Editing an antibody Fv against a BrnT family toxin

The target is a BrnT family toxin from Acidobacteriota, possibly a single domain of it, with the sequence: MDNSNFDWDDANILHLAEHQVSPEEAEEVVLGDPMELQFAKSAQGEDRWEYLGETVPGRFLLVVISMRGEKVRVVTAYEPIRRLKLIYLRFRQETNERF

The starting heavy and light chains, each numbered sequentially, are: VH: EVQLQESGPSLVKPSQTLSLTCSVTGDSMKVVIRSWIRKFPGNKLEYMGYIFNKISTSYHPSLKSRISITRDTSKNQYYLQLNSVTTEDTATYYCARTEESYWGQGTSVTVSS VL: DIVLTQSPATLSVTPGDSVSLSCRASQSVENYLHWYQQKSHESPRLLIKYASTRASGIPSRFSGSGSGTDFTLSINSVETEDFGMYFCQQLYYSPYTFGGGTKLEIK

Structure prediction before any mutation:
Amino acid sequence: MDNSNFDWDDANILHLAEHQVSPEEAEEVVLGDPMELQFAKSAQGEDRWEYLGETVPGRFLLVVISMRGEKVRVVTAYEPIRRLKLIYLRFRQETNERF
Amino acid sequence: EVQLQESGPSLVKPSQTLSLTCSVTGDSMKVVIRSWIRKFPGNKLEYMGYIFNKISTSYHPSLKSRISITRDTSKNQYYLQLNSVTTEDTATYYCARTEESYWGQGTSVTVSS
Amino acid sequence: DIVLTQSPATLSVTPGDSVSLSCRASQSVENYLHWYQQKSHESPRLLIKYASTRASGIPSRFSGSGSGTDFTLSINSVETEDFGMYFCQQLYYSPYTFGGGTKLEIK
């Protein structure tokens, strides 16, 4: 199942809830071919990515993930400022024009 | 049943680019890490890197300047490109999804004049 | 990179012997450690996942233990089909490195 590749526990579920984001919304962004905003290693050395994307209904989110044993762990997710939404929309327009 | 199969040339000349394809069948998972691993003569395994979704990659530091892993989800394929090969890149190459123990059969690549 | 050191490099045993193979990590990988068997001309076969969980279809004579930096694969009563190479792999931090391997061979 697609959801079996995500590493959810009470800690990250509750953390996302502080930002009014459900696990399903974060998964929709990751699955929806998001724009990669940034890659970095965490303080402990793990790979981390920041994505900009939309949920299926169109809610715009920034989603931060890391990896745990080849599973995706959502570290945080939130609605970013409007400037980031404009950058994302420009990126999608430019990508579609190339293809 | 999930199956992975490597394809590509078995012989590549030094300084050329090695290009391999991994074809995936029976795997309906949308979010999964797709990996390339190679085994050198002498039974040494090297994890080369992975791709997550279409664009997010993580590579072995020693390969970072010359490796590319890409994916075409519409064809259920992902790819390895290794530039500027030398004889030290002679190995059996595997595509893999290791957490659930799916490995291709491996493809032997020789880099020689 | 996290370095995995396997020892011994070679184990020569008679069928029926029980053996232990060691994998030591250069830093803690918690339980993110897999064990593989690879016979000549075959792809690696997952034996143990997450340090101690047998993969599907693996005989109970195989078991894994350890956490952090020190891991052991045990084979109780080695059978003739068990001879070959054994590798550990960490999945804690990318690159998901492998150990140098232990060759299990007939005495």

All structures and binding effects here are computed estimates, and none has been tested by experiment.

The first design, heavy F52R/light S94L, is predicted to bind far more weakly than the start. Heavy F52, in CDR-H2, lies against a largely hydrophobic patch formed by target V30, Y51, I65, M67 and V72, while light S94, in CDR-L3, only grazes target K41 and D47. After the edits, neither new residue can be placed reliably. Burying a charged arginine in that patch is a plausible cause, but the light edit could contribute too. Both are dropped.

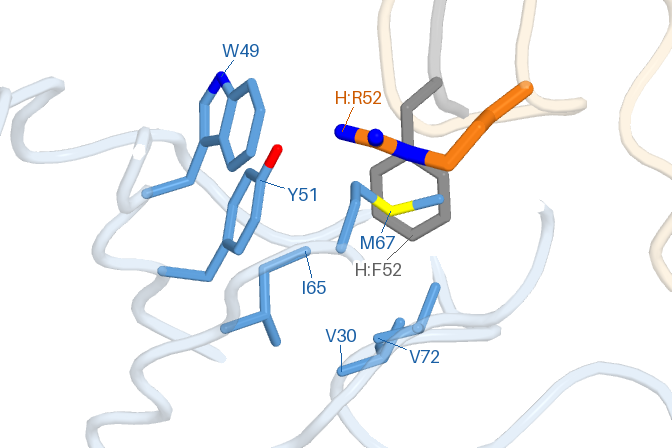
Heavy F52R near target V30, Y51, I65, M67 and V72, with the old side chain in gray, the new one in orange and target residues in blue. In every panel, a dashed line is a polar contact in that particular model; the text follows the consensus of the predictions, so the two can differ.

The heavy I55Y variant is modeled as about equal in binding to the start. This CDR-H2 isoleucine brushes target P34 and E36, and tyrosine makes similarly faint contact with target D33 and E36. A larger neutral side chain apparently finds little to hold on this acidic edge, so the edit is left behind.

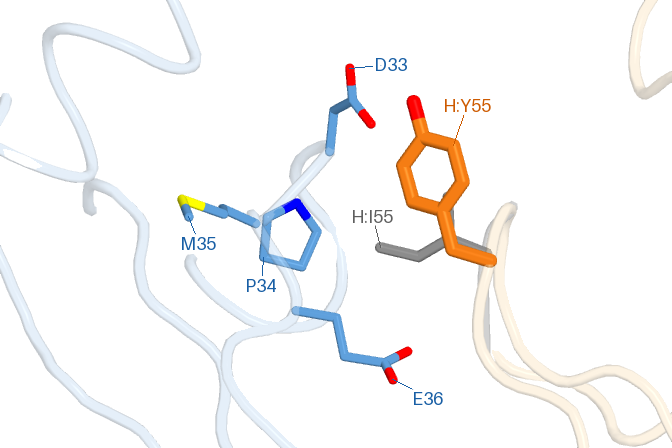
Heavy I55Y beside target D33, P34, M35 and E36.

Heavy S56K/light Y96F is predicted to make the antibody bind worse. Heavy S56, in CDR-H2, hydrogen bonds to target E36 and Y51 and rests against target W49. Lysine keeps only the tryptophan contact and, despite its charge, forms no salt bridge with the glutamate. Nearby, heavy Y50 and N53 lose their hydrogen bonds to target D47 and Y51. In CDR-L3, light F96 sits closer to target M67 and E70 than tyrosine does. The disrupted CDR-H2 network is the likelier culprit, though the edits are not separated, and neither is kept.

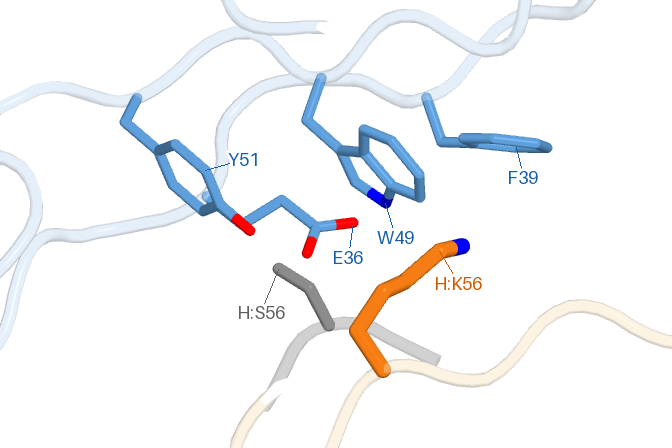
Heavy S56K among target E36, F39, W49 and Y51.

Heavy V32P seems inconsequential for predicted binding. The CDR-H1 valine just reaches target N5, and proline makes no lasting contact. Elsewhere, light S94 gains hydrogen bonds to target K41 and D47 while heavy F52 slips off target M67, with no net effect. The starting design remains the best so far.

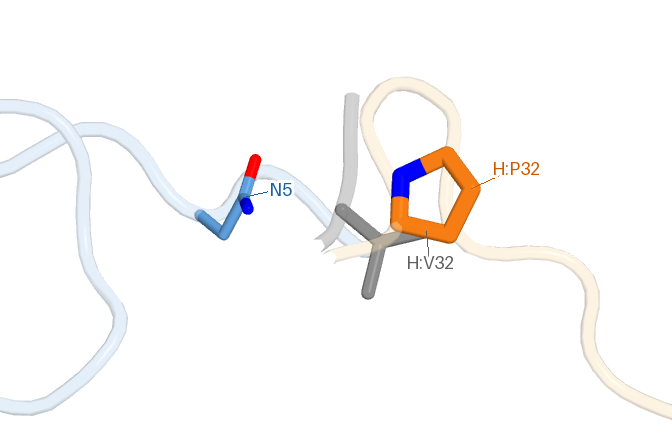
Heavy V32P next to target N5.

For heavy S56D/E99I, we'd expect much weaker binding than the start's. Aspartate at heavy 56 still hydrogen bonds to target Y51, but it puts a negative charge beside target E36, where serine offers a hydrogen bond. Heavy N53 also loses its bond to target Y51. In CDR-H3, isoleucine at heavy 99 keeps the backbone hydrogen bond to target E70 and removes a like-charge pairing with it, though contact with target K71 goes. The new repulsion is a reasonable suspect, and the pair is discarded.

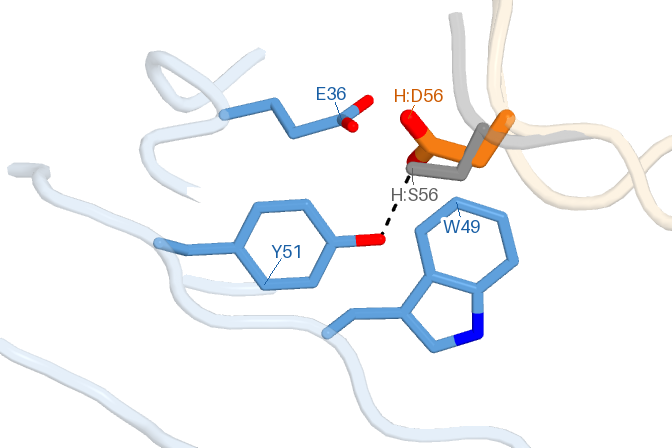
Heavy S56D with target E36, W49 and Y51.

Heavy I55R is predicted to enhance affinity. Where isoleucine only skims the surface, arginine forms a salt bridge with target D33. Around it, heavy N53 trades its hydrogen bond to target Y51 for one to the backbone of target V30, and heavy Y47, a framework residue, bonds to target E70. Since tyrosine makes no difference at heavy 55, the benefit probably comes from complementary charge more than from size. This becomes the best design so far, and the next edits build on it.

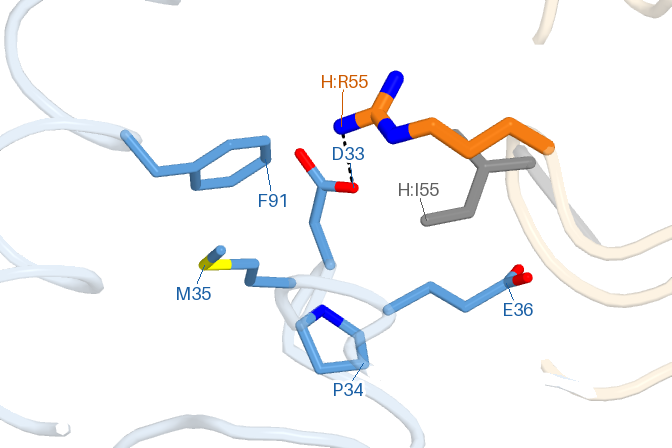
Heavy I55R near target D33, P34, E36 and F91.

Set against that design, the heavy F52L variant is a stronger binder in the predictions. Leucine gives up the phenylalanine's broad contact with the hydrophobic patch and leans on target W49 instead. Heavy N53 recovers its hydrogen bond to target Y51, while heavy V31 loses its hold on target N5 and L31. The contacts alone do not explain the gain, although a smaller nonpolar side chain may let the loop seat more comfortably. Touching more of the target is not always an advantage. Heavy L52 is carried forward with R55.

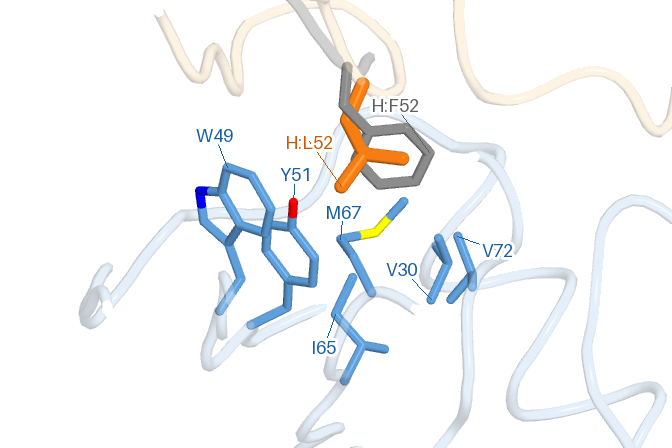
Heavy F52L facing target V30, W49, Y51, I65, M67 and V72.

With heavy L52W/light Y96S, the antibody is expected to bind less well than the best design so far. Tryptophan spreads across target V30, W49, Y51, I65, M67 and V72, much as phenylalanine does. Meanwhile, light Y96, which in the current best lies against target G69 and E70 and hydrogen bonds to the former's backbone, becomes a serine with no stable contact. Excess bulk at heavy 52, a gap at light 96, or both could account for the decline. Neither edit stays.

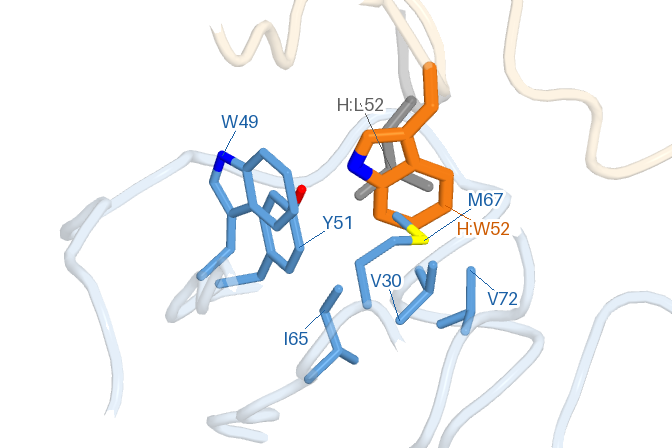
Heavy L52W over target V30, W49, Y51, I65, M67 and V72.

Heavy R97E appears to leave predicted binding unchanged. This CDR-H3 arginine has only marginal contact with target E70, and glutamate places a like charge near it. That a charge reversal passes unnoticed suggests the position contributes little, and shows that nearby like charges are not always costly. The arginine is retained.

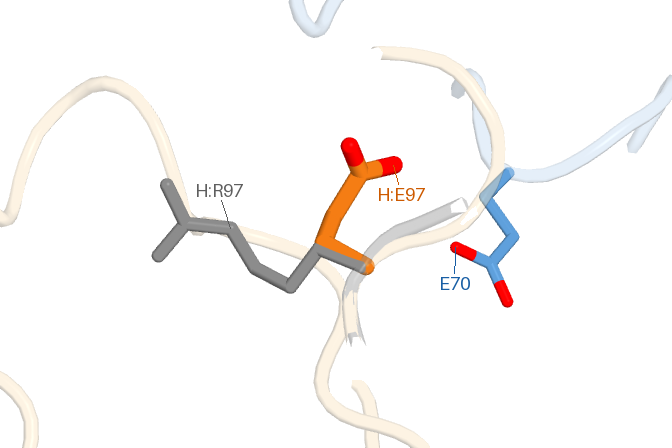
Heavy R97E near target E70.

For heavy S35L, we'd expect binding on par with the best design so far. The CDR-H1 serine hydrogen bonds to target E70, whereas leucine simply presses against it, and the bond from heavy Y47 to that glutamate also disappears. Heavy L52 picks up contact with target M67. Added packing may offset the lost polar contacts, or those contacts may matter little. The edit is not adopted.

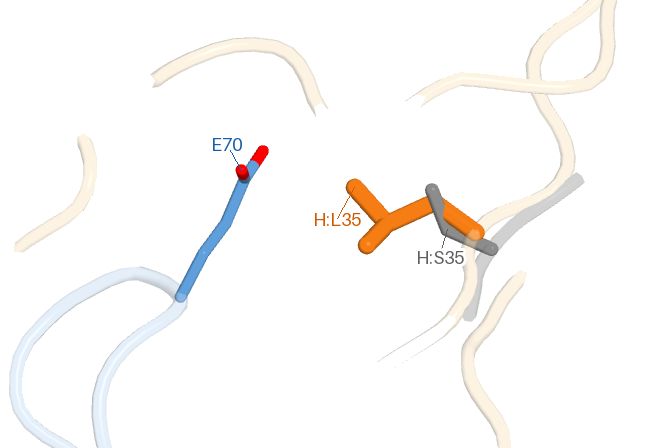
Heavy S35L beside target E70.

Heavy K54P is modeled as reducing affinity. The CDR-H2 lysine lies along target D33, which proline scarcely reaches, and neighboring heavy N53 loses its hydrogen bond to target Y51. Proline removes a positive charge near an acidic residue and also restricts the backbone, so either effect could unsettle this loop. Lysine stays.

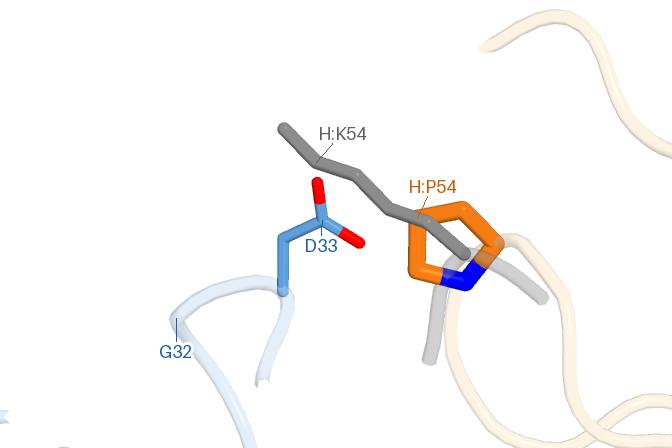
Heavy K54P by target G32 and D33.

The light K49L/Y96H variant is computed to bind about as well as the best design so far. Light 49, in the framework, has no persistent target contact as either lysine or leucine. Histidine at light 96 loses the tyrosine's hydrogen bond to the target G69 backbone and only brushes target G69 and E70. That bond therefore looks dispensable, unless something else compensates. Neither edit is carried forward.

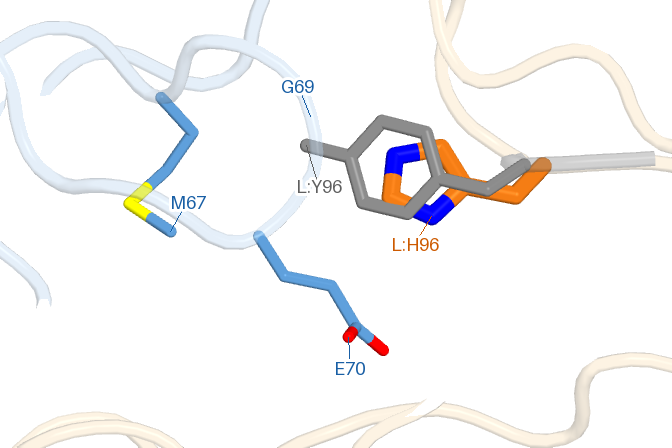
Light Y96H near target M67, G69 and E70.

Light Y92F/Y96W is predicted to make the antibody bind better. Tryptophan at light 96 gives up the same hydrogen bond but covers target M67 as well as G69 and E70. Light 92, also in CDR-L3, goes from no regular contact to a faint touch on target Q44, G45 and E46. The heavy chain gains packing too, with L52 on target M67, N53 on target P34 and S56 on target Y51. The broad indole ring is an appealing explanation, but the credit belongs to the pair. Both edits join the best design so far.

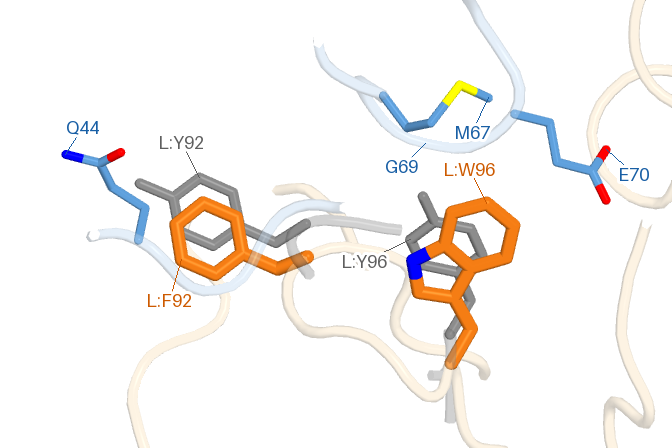
Light Y96W and Y92F with target Q44, M67, G69 and E70.

Heavy S35G/L52H looks strongly unfavorable to predicted binding. Histidine at heavy 52 keeps contact with target W49 and hydrogen bonds to target Y51, but leaves target M67. Glycine at heavy 35 loses the serine's now slight contact with target E70. Heavy Y47 and N53 also lose their bonds to target E70 and the target V30 backbone, respectively. A polar ring may suit the hydrophobic patch poorly, as arginine may, though glycine could also loosen the heavy chain. Both edits are dropped.

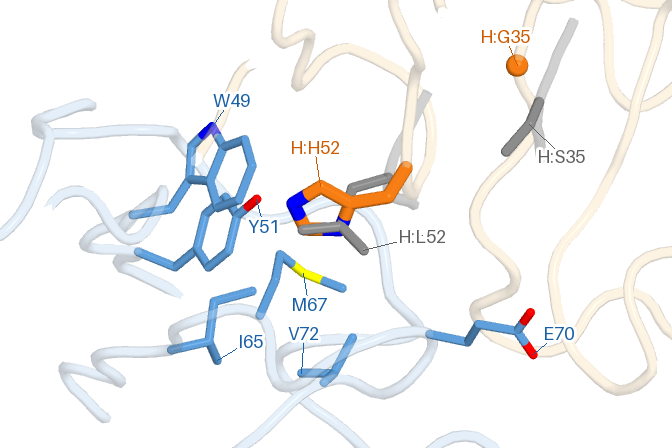
Heavy L52H and S35G with target W49, Y51, I65, M67, E70 and V72.

For heavy K54R, we'd expect much the same binding as the best design so far. Arginine lies against target D33 just as lysine does, and the other contacts hold. Taken with the proline result, this suggests that a long, flexible, basic side chain suits the position, whichever one it is. Lysine is kept.

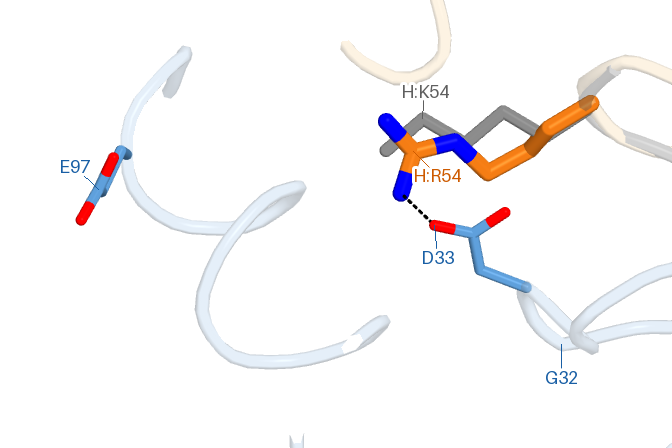
Heavy K54R alongside target G32, D33 and E97.

Light Y93E is predicted to be neutral for affinity. The CDR-L3 tyrosine rests on target Q44 and G45, and glutamate retains only the glycine contact. The aromatic ring evidently adds little against this target loop, and the best design so far is unchanged.

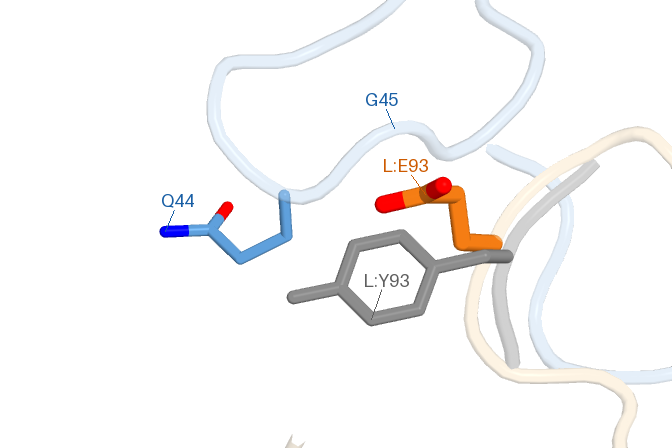
Light Y93E next to target Q44 and G45.

Compared with the best design so far, heavy S56D/R97F is modeled as a far weaker binder. Aspartate again replaces the serine's hydrogen bond to target E36 with a like-charge encounter, while keeping contact with target W49 and Y51. Phenylalanine at heavy 97 loses the arginine's faint touch on target E70, and heavy K30 loses a salt bridge to target E27. Heavy S56D has now accompanied a large predicted drop with two different partner edits, which implicates it, although it is never tried alone. The pair is not kept.

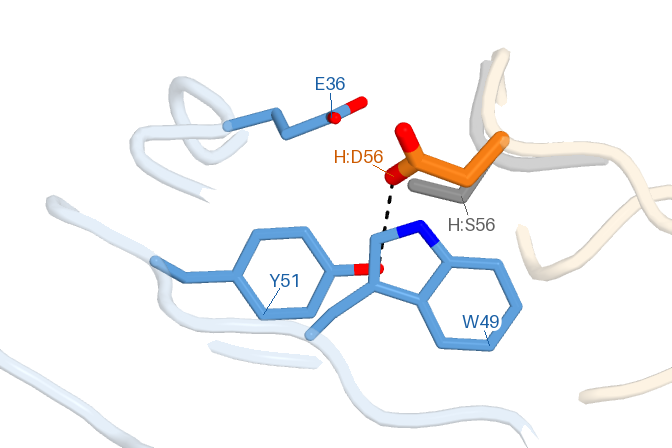
Heavy S56D against target E36, W49 and Y51.

The best design overall carries heavy F52L/I55R and light Y92F/Y96W. It is predicted to bind far better than the start, with a confidently modeled interface, and its sequence is: VH: EVQLQESGPSLVKPSQTLSLTCSVTGDSMKVVIRSWIRKFPGNKLEYMGYILNKRSTSYHPSLKSRISITRDTSKNQYYLQLNSVTTEDTATYYCARTEESYWGQGTSVTVSS VL: DIVLTQSPATLSVTPGDSVSLSCRASQSVENYLHWYQQKSHESPRLLIKYASTRASGIPSRFSGSGSGTDFTLSINSVETEDFGMYFCQQLFYSPWTFGGGTKLEIK

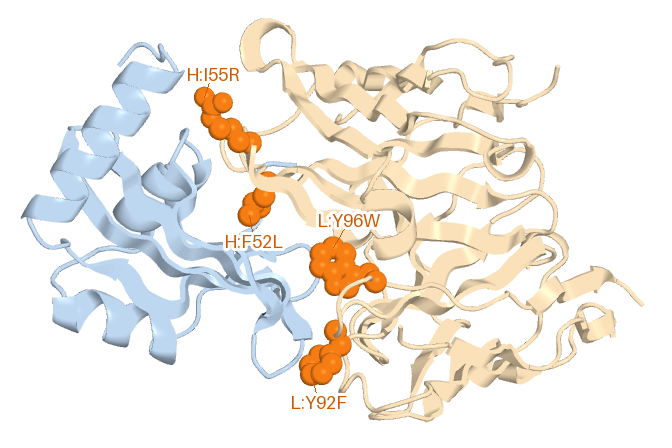
The final complex, with the target in pale blue, the binder in pale orange and the side chains that differ from the start as orange spheres.

Against this target, the predictions favor a CDR-H2 matched closely to the surface beneath it. Heavy 52 does best as leucine, a medium-sized nonpolar residue on target W49 and M67. Heavy 55 benefits from arginine pairing with target D33, and heavy 54 can be lysine or arginine. Heavy 56 appears to need a small, neutral hydrogen-bonding side chain, with serine serving target E36 and Y51. In the light chain, tryptophan at 96 over target M67, G69 and E70 is favored in combination with phenylalanine at 92.

The modeled interface also rests on heavy Y50 and S58 and light S94 bonding to target D47, heavy Y47, T98 and E99 holding target E70, and heavy K30 pairing with target E27, though no design isolates their contributions. Heavy 97 and light 93 tolerate glutamate without benefiting from it. The predictions argue against proline at heavy 54 and, on the evidence of paired edits, against charged residues at heavy 56, especially aspartate, and polar, charged or very bulky residues at heavy 52.